A binding site made entirely of loops poses an awkward chemical problem: aromatic and aliphatic side chains sit among carboxylates, histidines and exposed backbone, and a binder has to cover the greasy groups without stranding the polar ones. Here that site belonged to a nucleotidyltransferase domain-containing protein from Lachnospiraceae, possibly just one domain of it, and the binder was a 63-residue helical minibinder. All structures and outcomes below were predicted by a model, and none was measured in an experiment.

Target sequence: MLTTVDSFVSHNEDNLWDFEVVSDVKYENVNRVHPLKQRDVALLIQDVKNDPHITGIIVFGSAVRFDCHSMSDLDVLIVRDDQQIRIDASLSNIQSELDLIFHSKLGERLKKEIQRTGVVVFRR

Starting binder: PSLKEKARIKAERLLEGLKPRSAGLIRRYLEANLAGAGDDEKIIKMLVRDVEELAEAARRAQQ

A model of the two together, with the target as the first chain:
Amino acid sequence: MLTTVDSFVSHNEDNLWDFEVVSDVKYENVNRVHPLKQRDVALLIQDVKNDPHITGIIVFGSAVRFDCHSMSDLDVLIVRDDQQIRIDASLSNIQSELDLIFHSKLGERLKKEIQRTGVVVFRR
Amino acid sequence: PSLKEKARIKAERLLEGLKPRSAGLIRRYLEANLAGAGDDEKIIKMLVRDVEELAEAARRAQQ
């Protein structure tokens, strides 16, 4: 049975870095996240992974493109298995401007764009 | 030299000692973003700081 996260698998090679930028940061597809945002994604995952209802985290937008820079936003799709549209954890250690979208509120146009270009960084 | 040329010169110093692939990728990063920066000094300075951060990460990775 395919999960919601399975529908967001991307095979895009546009932002695949040839060197490992941060050796103390581990999560799925880290080498497809722009190096300037890799730490903030790790912090996000650590802040929310103890919530059993969060079943997926997909990064999209500039953080998964080559032209990302340090002032770029961090765009994230949160997949939940319940009706909540919030994150209870503190996110105060994340330096990027974090733009969270919840799958339950996701329109079809943006959903298809994230399906083409998004990077799954966490799943249960 | 122009603001962009000054940025390239500083970037090359920051890339010294890196593996060729890593230096090449960071150079590509800089050129891709300089193309959109125009003459904006704040943006160009930010890009040099980004190159410095990328170069430090690459150095750490090749230890």

In the starting model, binder helix 2 lay against target Trp17, Phe19, His34, Leu36 and Phe66, while helix 3 ran from target His69, Ser70 and Met71 past Pro35 and Leu36 to Phe19 and Val21. Each design was made from, and compared with, the best one so far, which I call the parent.

L54K/A57S was predicted to weaken binding greatly. In the parent, these helix 3 residues made nonpolar contacts, Leu54 with target Pro35 and Leu36, and Ala57 with target Val21. The variant could not be placed reliably on the target. A charge and a hydroxyl probably suited that greasy patch poorly, though their effects were not separated.

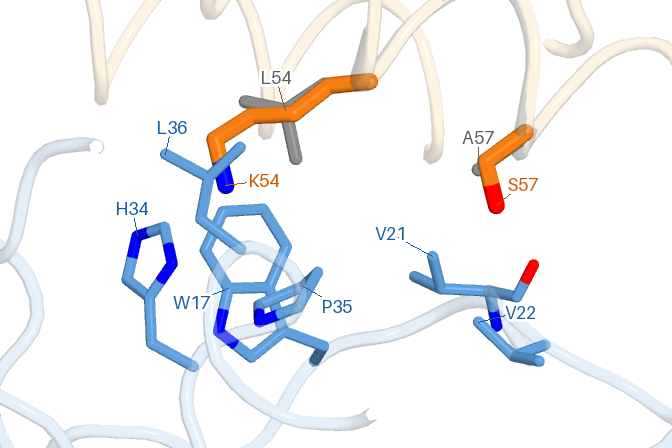
L54K/A57S laid onto the parent's pose, with old side chains gray, new ones orange and target residues, including Val21, Pro35 and Leu36, blue. Here and below, any dashes link polar atoms that lie close in one sampled model; the discussion ignores those that don't recur across predictions.

R28V, on helix 2, was disfavored by the calculation. Arg28 had rested against target Phe66, and the variant again had no dependable pose. Valine may have been too short to reach the ring, and it is also a poorer helix former than arginine.

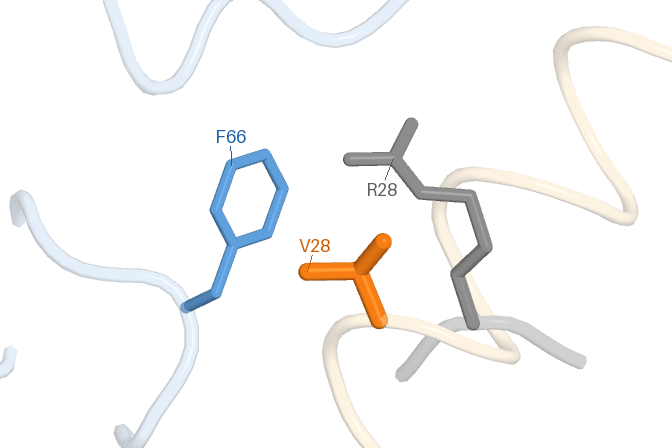
R28V beside target Phe66.

With A57M, the predicted effect was large and positive. Where the alanine had touched target Val21, methionine reached Pro35, plausibly because its long, flexible chain could fill space over this nonpolar surface. Helix 2 adjusted too: Arg21 gained a salt bridge to target Asp18, and Tyr29 gained contact with target Trp17 and a hydrogen bond to the Cys68 backbone. Ser22, Leu25 and Tyr29 gave up contacts with target Phe19, Phe66 and Leu36, respectively. This design became the parent.

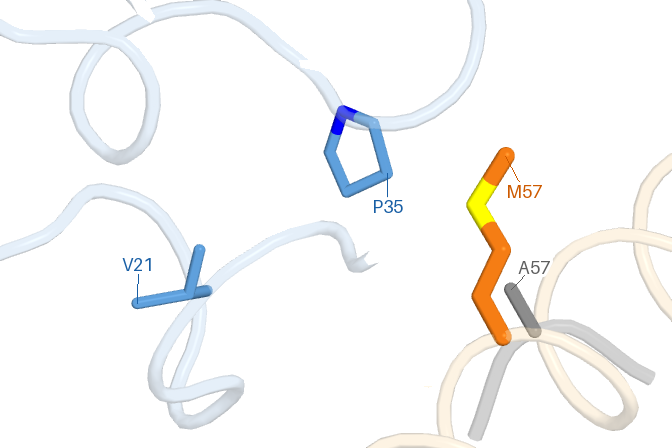
A57M with target Val21 and Pro35.

R21Q left predicted binding about the same. Glutamine only grazed target Asp18, so the salt bridge from helix 2 was gone. That pair apparently contributed little, as is common when water competes for the charges. The parent kept Arg21.

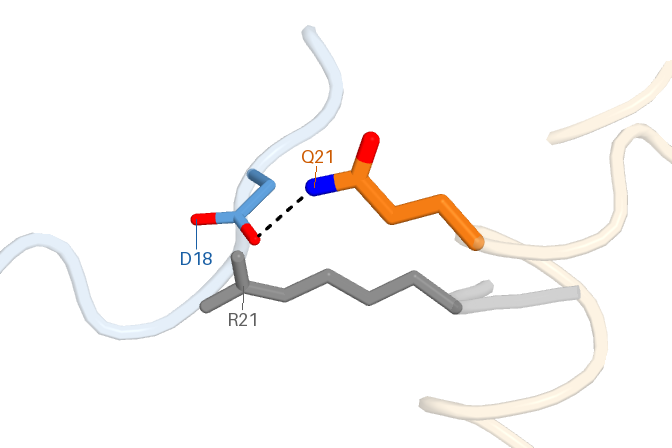
R21Q next to target Asp18.

M46T was computed to be strongly unfavorable. On helix 3, Met46 had spanned target His69 and Met71, whereas threonine reached only Met71. A short, polar, beta-branched residue may have provided both less nonpolar cover and less support for the helix.

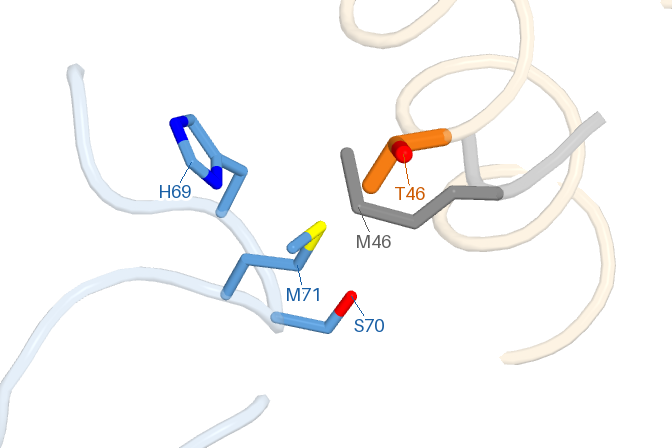
M46T against target His69, Ser70 and Met71.

The R21K/A58N design was expected to be a much weaker binder. Lysine stayed against target Asp18 without the salt bridge, Asn58 on helix 3 hardly met the target Phe19 ring that alanine had contacted, and binder Tyr29 lost its bond to the target backbone. Since the salt bridge had been dispensable in R21Q, suspicion fell on the larger, polar residue at 58, although it was not tested alone.

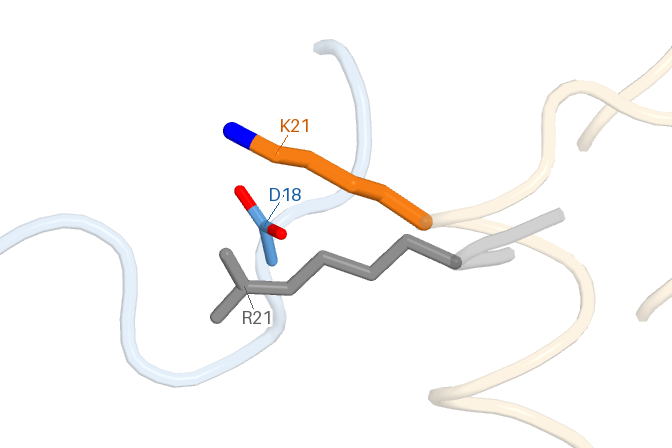
The R21K change with target Asp18.

L25I/I43F was predicted to strengthen binding. On helix 2, Leu25 had touched target Trp17, and isoleucine instead met Asp18, Phe19 and Phe66. On helix 3, Ile43 had lacked a consistent partner, while phenylalanine reached target His69, a reasonable match for an aromatic ring. Binder Asn33 also gained a hydrogen bond to the backbone of target Asp67. Either change could have been responsible, and both were carried forward.

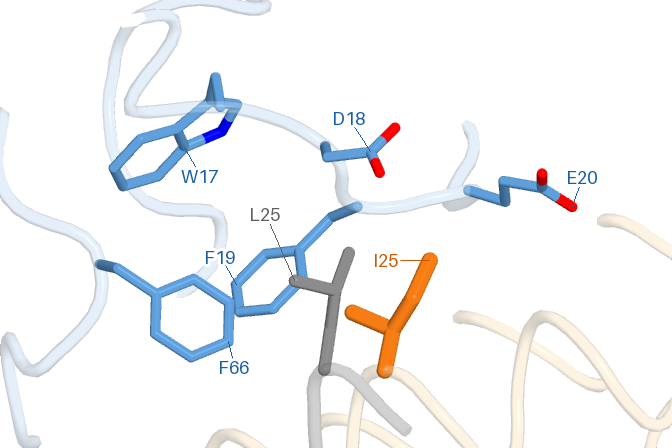
L25I among target Trp17, Asp18, Phe19 and Phe66.

For E53V/L54F, the predicted effect was strongly negative. Valine kept the contact that Glu53 had made with target Leu36. Phe54 kept target Pro35 but left Leu36 for Trp17, Phe19 and His34, while binder Met57 lost a contact it had by then with target Val21, and binder Asn33 lost its backbone bond. The bulky ring may have crowded its neighbors, so touching more of the target need not mean fitting it better.

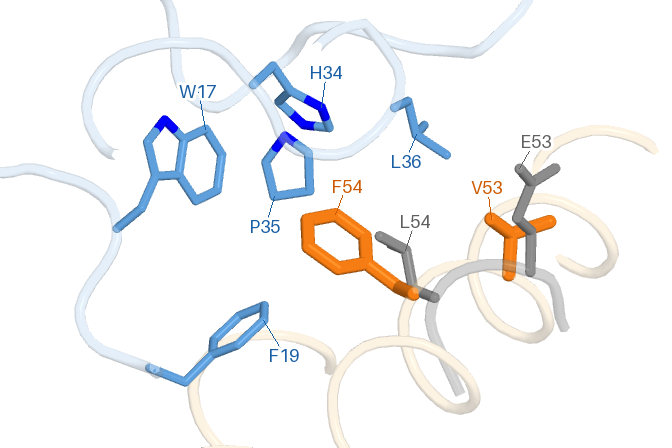
E53V/L54F with target Trp17, Phe19, His34, Pro35 and Leu36.

R21A/M46F was heavily disfavored by the calculation. Alanine gave up the salt bridges that Arg21 made in this parent with target Asp18 and Glu20. Phe46 held neither target His69 nor Met71, and binder Asn33 lost its bond to target Asp67. Given the earlier tolerance at 21, the likelier cause was a rigid ring failing to fit where methionine had.

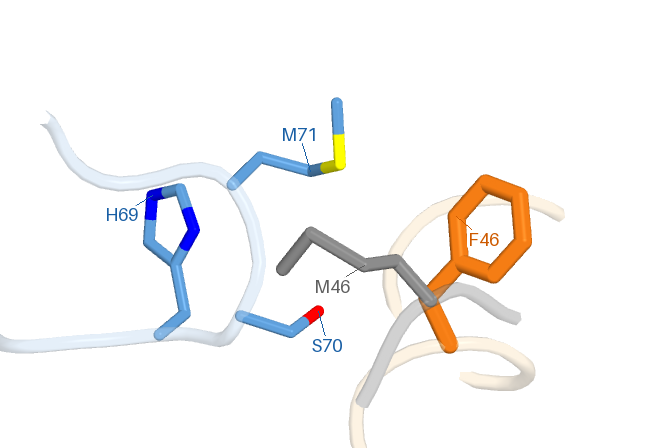
M46F near target His69, Ser70 and Met71.

Y29Q/A37G, both on helix 2, was computed to be unfavorable. Glutamine preserved the hydrogen bond to the backbone of target Cys68 but exchanged tyrosine's contacts with Phe66 and Asp67 for Trp17. Binder Ala32 picked up target Asp67, and binder Asn33 shifted to target Cys68 and His69. Position 37 had no lasting target contact either way, so any cost from glycine probably came through a less stable helix.

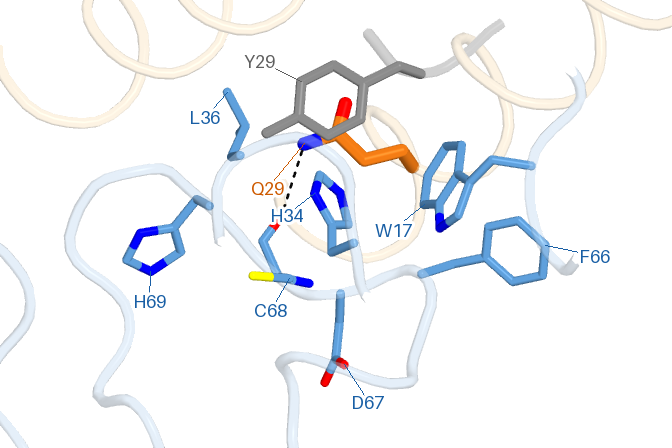
Y29Q surrounded by target Trp17, Phe66, Asp67 and Cys68.

R21Q/D50I was predicted to weaken binding. Asp50 on helix 3 had hydrogen-bonded to both the backbone and side chain of target Ser70; isoleucine could do neither and lay against target Leu36 and His69. Gln21 lost the salt bridges, and binder Ile25 and Met46 lost some packing, despite new hydrogen bonds from binder Ser22 and Asn33. Because R21Q alone had been neutral in an earlier parent, the missing bonds at 50 were the more plausible cause.

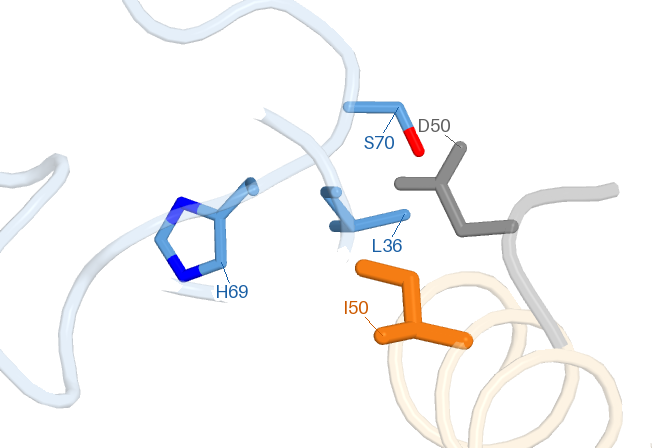
D50I with target Leu36, His69 and Ser70.

R21E/Y29S was favored by the calculation. Glu21 touched target Asp18 with no salt bridge. Tyr29 had lain on target Phe66 and Asp67 and bonded to the Cys68 backbone, whereas serine touched target Trp17 and hydrogen-bonded to His34 and the Phe66 backbone. A small hydroxyl side chain may have suited this polar spot better, though neither change was isolated. Binder Ala32 and Asn33 rearranged just as in Y29Q/A37G, so that shift did not guarantee a gain. This design became the parent.

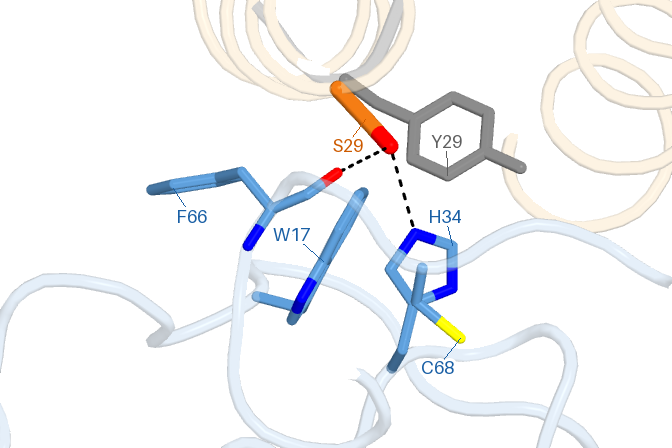
Y29S, with the old binder laid onto the new pose, beside target Trp17, His34, Phe66 and Cys68.

The S29T/L47G design was expected to be a weaker binder. Threonine retained the bond to target His34 but lost the Phe66 backbone bond and the Trp17 contact. On helix 3, glycine removed the packing of Leu47 on target His69, and binder Ile26, Ala32 and Asn33 also lost contacts. Crowding by the extra methyl, the missing leucine or a looser helix could each have contributed.

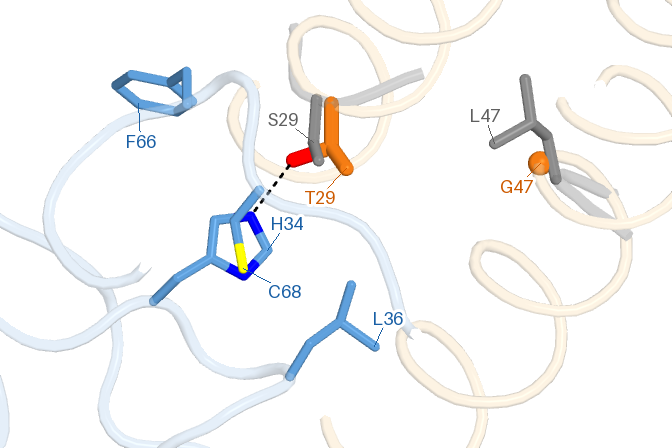
S29T/L47G, with the old binder laid onto the new pose, near target His34, Leu36, Phe66 and Cys68.

The predicted effect of I26V/D50T was negative. Valine on helix 2 still met target Phe19, as Ile26 had. Thr50 kept the bond to the backbone of target Ser70 but lost the one to its side chain, along with the packing on Leu36 and Ser70. Binder Ile25 and Met46 also slipped off target Phe66 and Met71, respectively. Threonine seemed only a partial substitute for aspartate, although the smaller residue at 26 may have shared the blame.

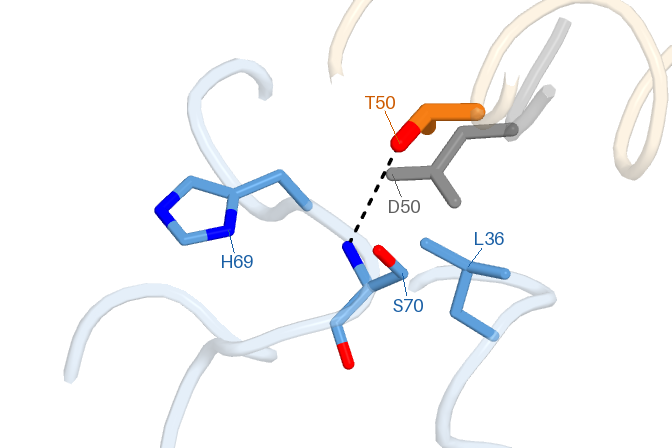
D50T facing target Leu36, His69 and Ser70.

M46L was computed to be roughly neutral, and the parent kept methionine. Leucine held target Met71 and lost His69, just as threonine had, so the contacts alone did not explain their different outcomes. Leucine's greater nonpolar bulk and helix preference may have mattered, and by now binder Phe43 and Asn33 also covered that histidine.

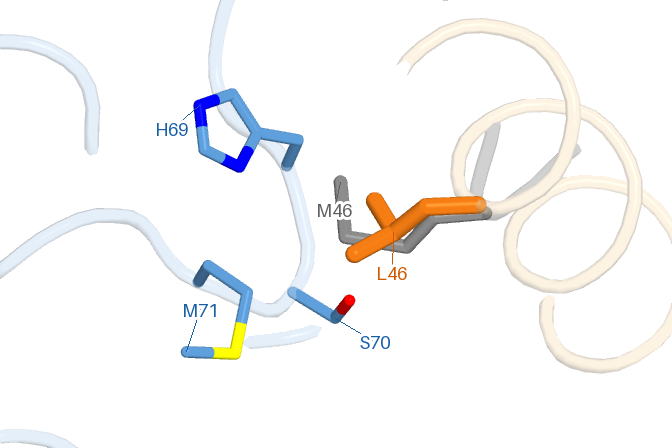
M46L beside target His69, Ser70 and Met71.

R28M/D50N made no appreciable difference to predicted binding and was not carried forward. Methionine lay on target Phe66 as arginine had, and asparagine reproduced aspartate's packing and its hydrogen bonds to target Ser70. Binder Ser29 added contact with target Phe66. This suggested that reach at 28 and hydrogen-bond geometry at 50 mattered more than charge.

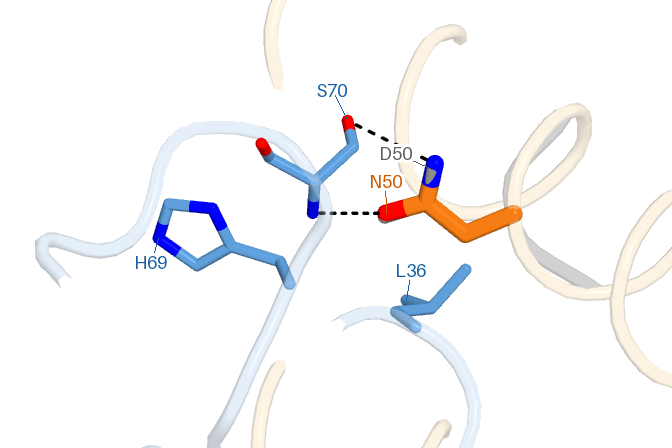
D50N with target Leu36, His69 and Ser70.

E21N/I25M was expected to bind about as well as the parent, which stayed in place. Asn21 turned a simple contact with target Asp18 into a hydrogen bond, Met25 added target Leu16 to Trp17 and Phe66, and binder Ser29 gained packing on that same phenylalanine. The added contacts brought no evident benefit.

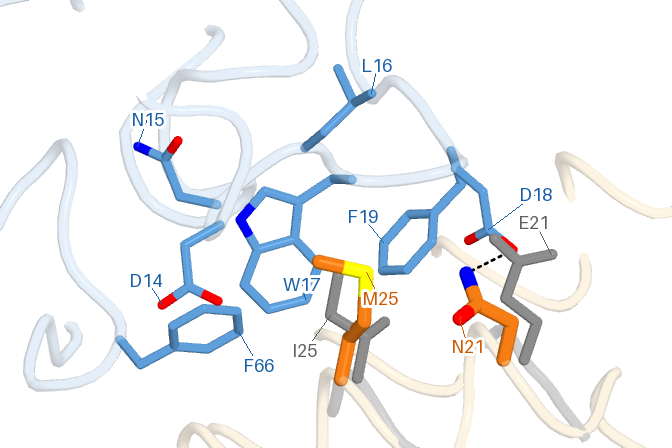
E21N/I25M among target Leu16, Trp17, Asp18 and Phe66.

The best design overall was therefore R21E/L25I/Y29S/I43F/A57M. It had a confidently modelled interface and was expected to be a much stronger binder than the start.

Final sequence: PSLKEKARIKAERLLEGLKPESAGIIRRSLEANLAGAGDDEKFIKMLVRDVEELAEMARRAQQ

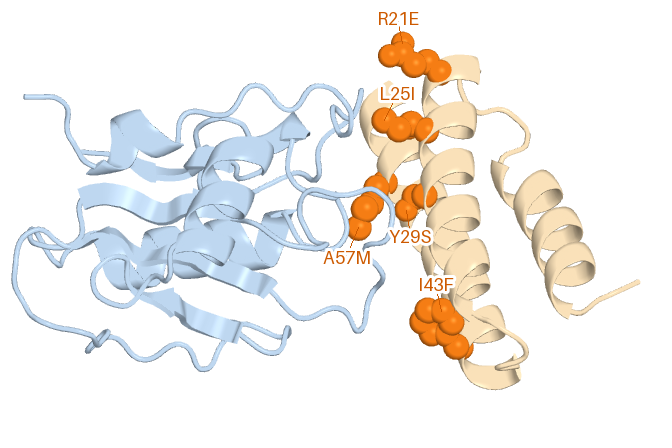
The whole final complex, with the target pale blue, the binder pale orange and side chains that differ from the start as orange spheres.

For this target, the predictions favored well-fitted nonpolar cover around a few specific hydrogen bonds. On helix 3, that meant Leu54, a long, flexible Met57 and a small Ala58 over target Phe19, Val21, Pro35 and Leu36, with Met57 the only gain traced to a single change. Near target His69 and Met71, they favored methionine or leucine at binder position 46, accompanied by Phe43 and Leu47, and aspartate or asparagine at 50 to bond with target Ser70.

On helix 2, the calculations favored isoleucine or methionine at 25 and a long side chain at 28 for the target's Trp17 and Phe66 patch, plus serine at 29 for target His34 and the nearby backbone. Binder position 21 appeared to need no salt bridge. The changes to avoid on these predictions were valine at 28 and threonine at 46 and, less certainly because they came in pairs, lysine or phenylalanine at 54, polar residues at 57 or 58, a ring at 46, isoleucine or threonine at 50, and glycine within either helix.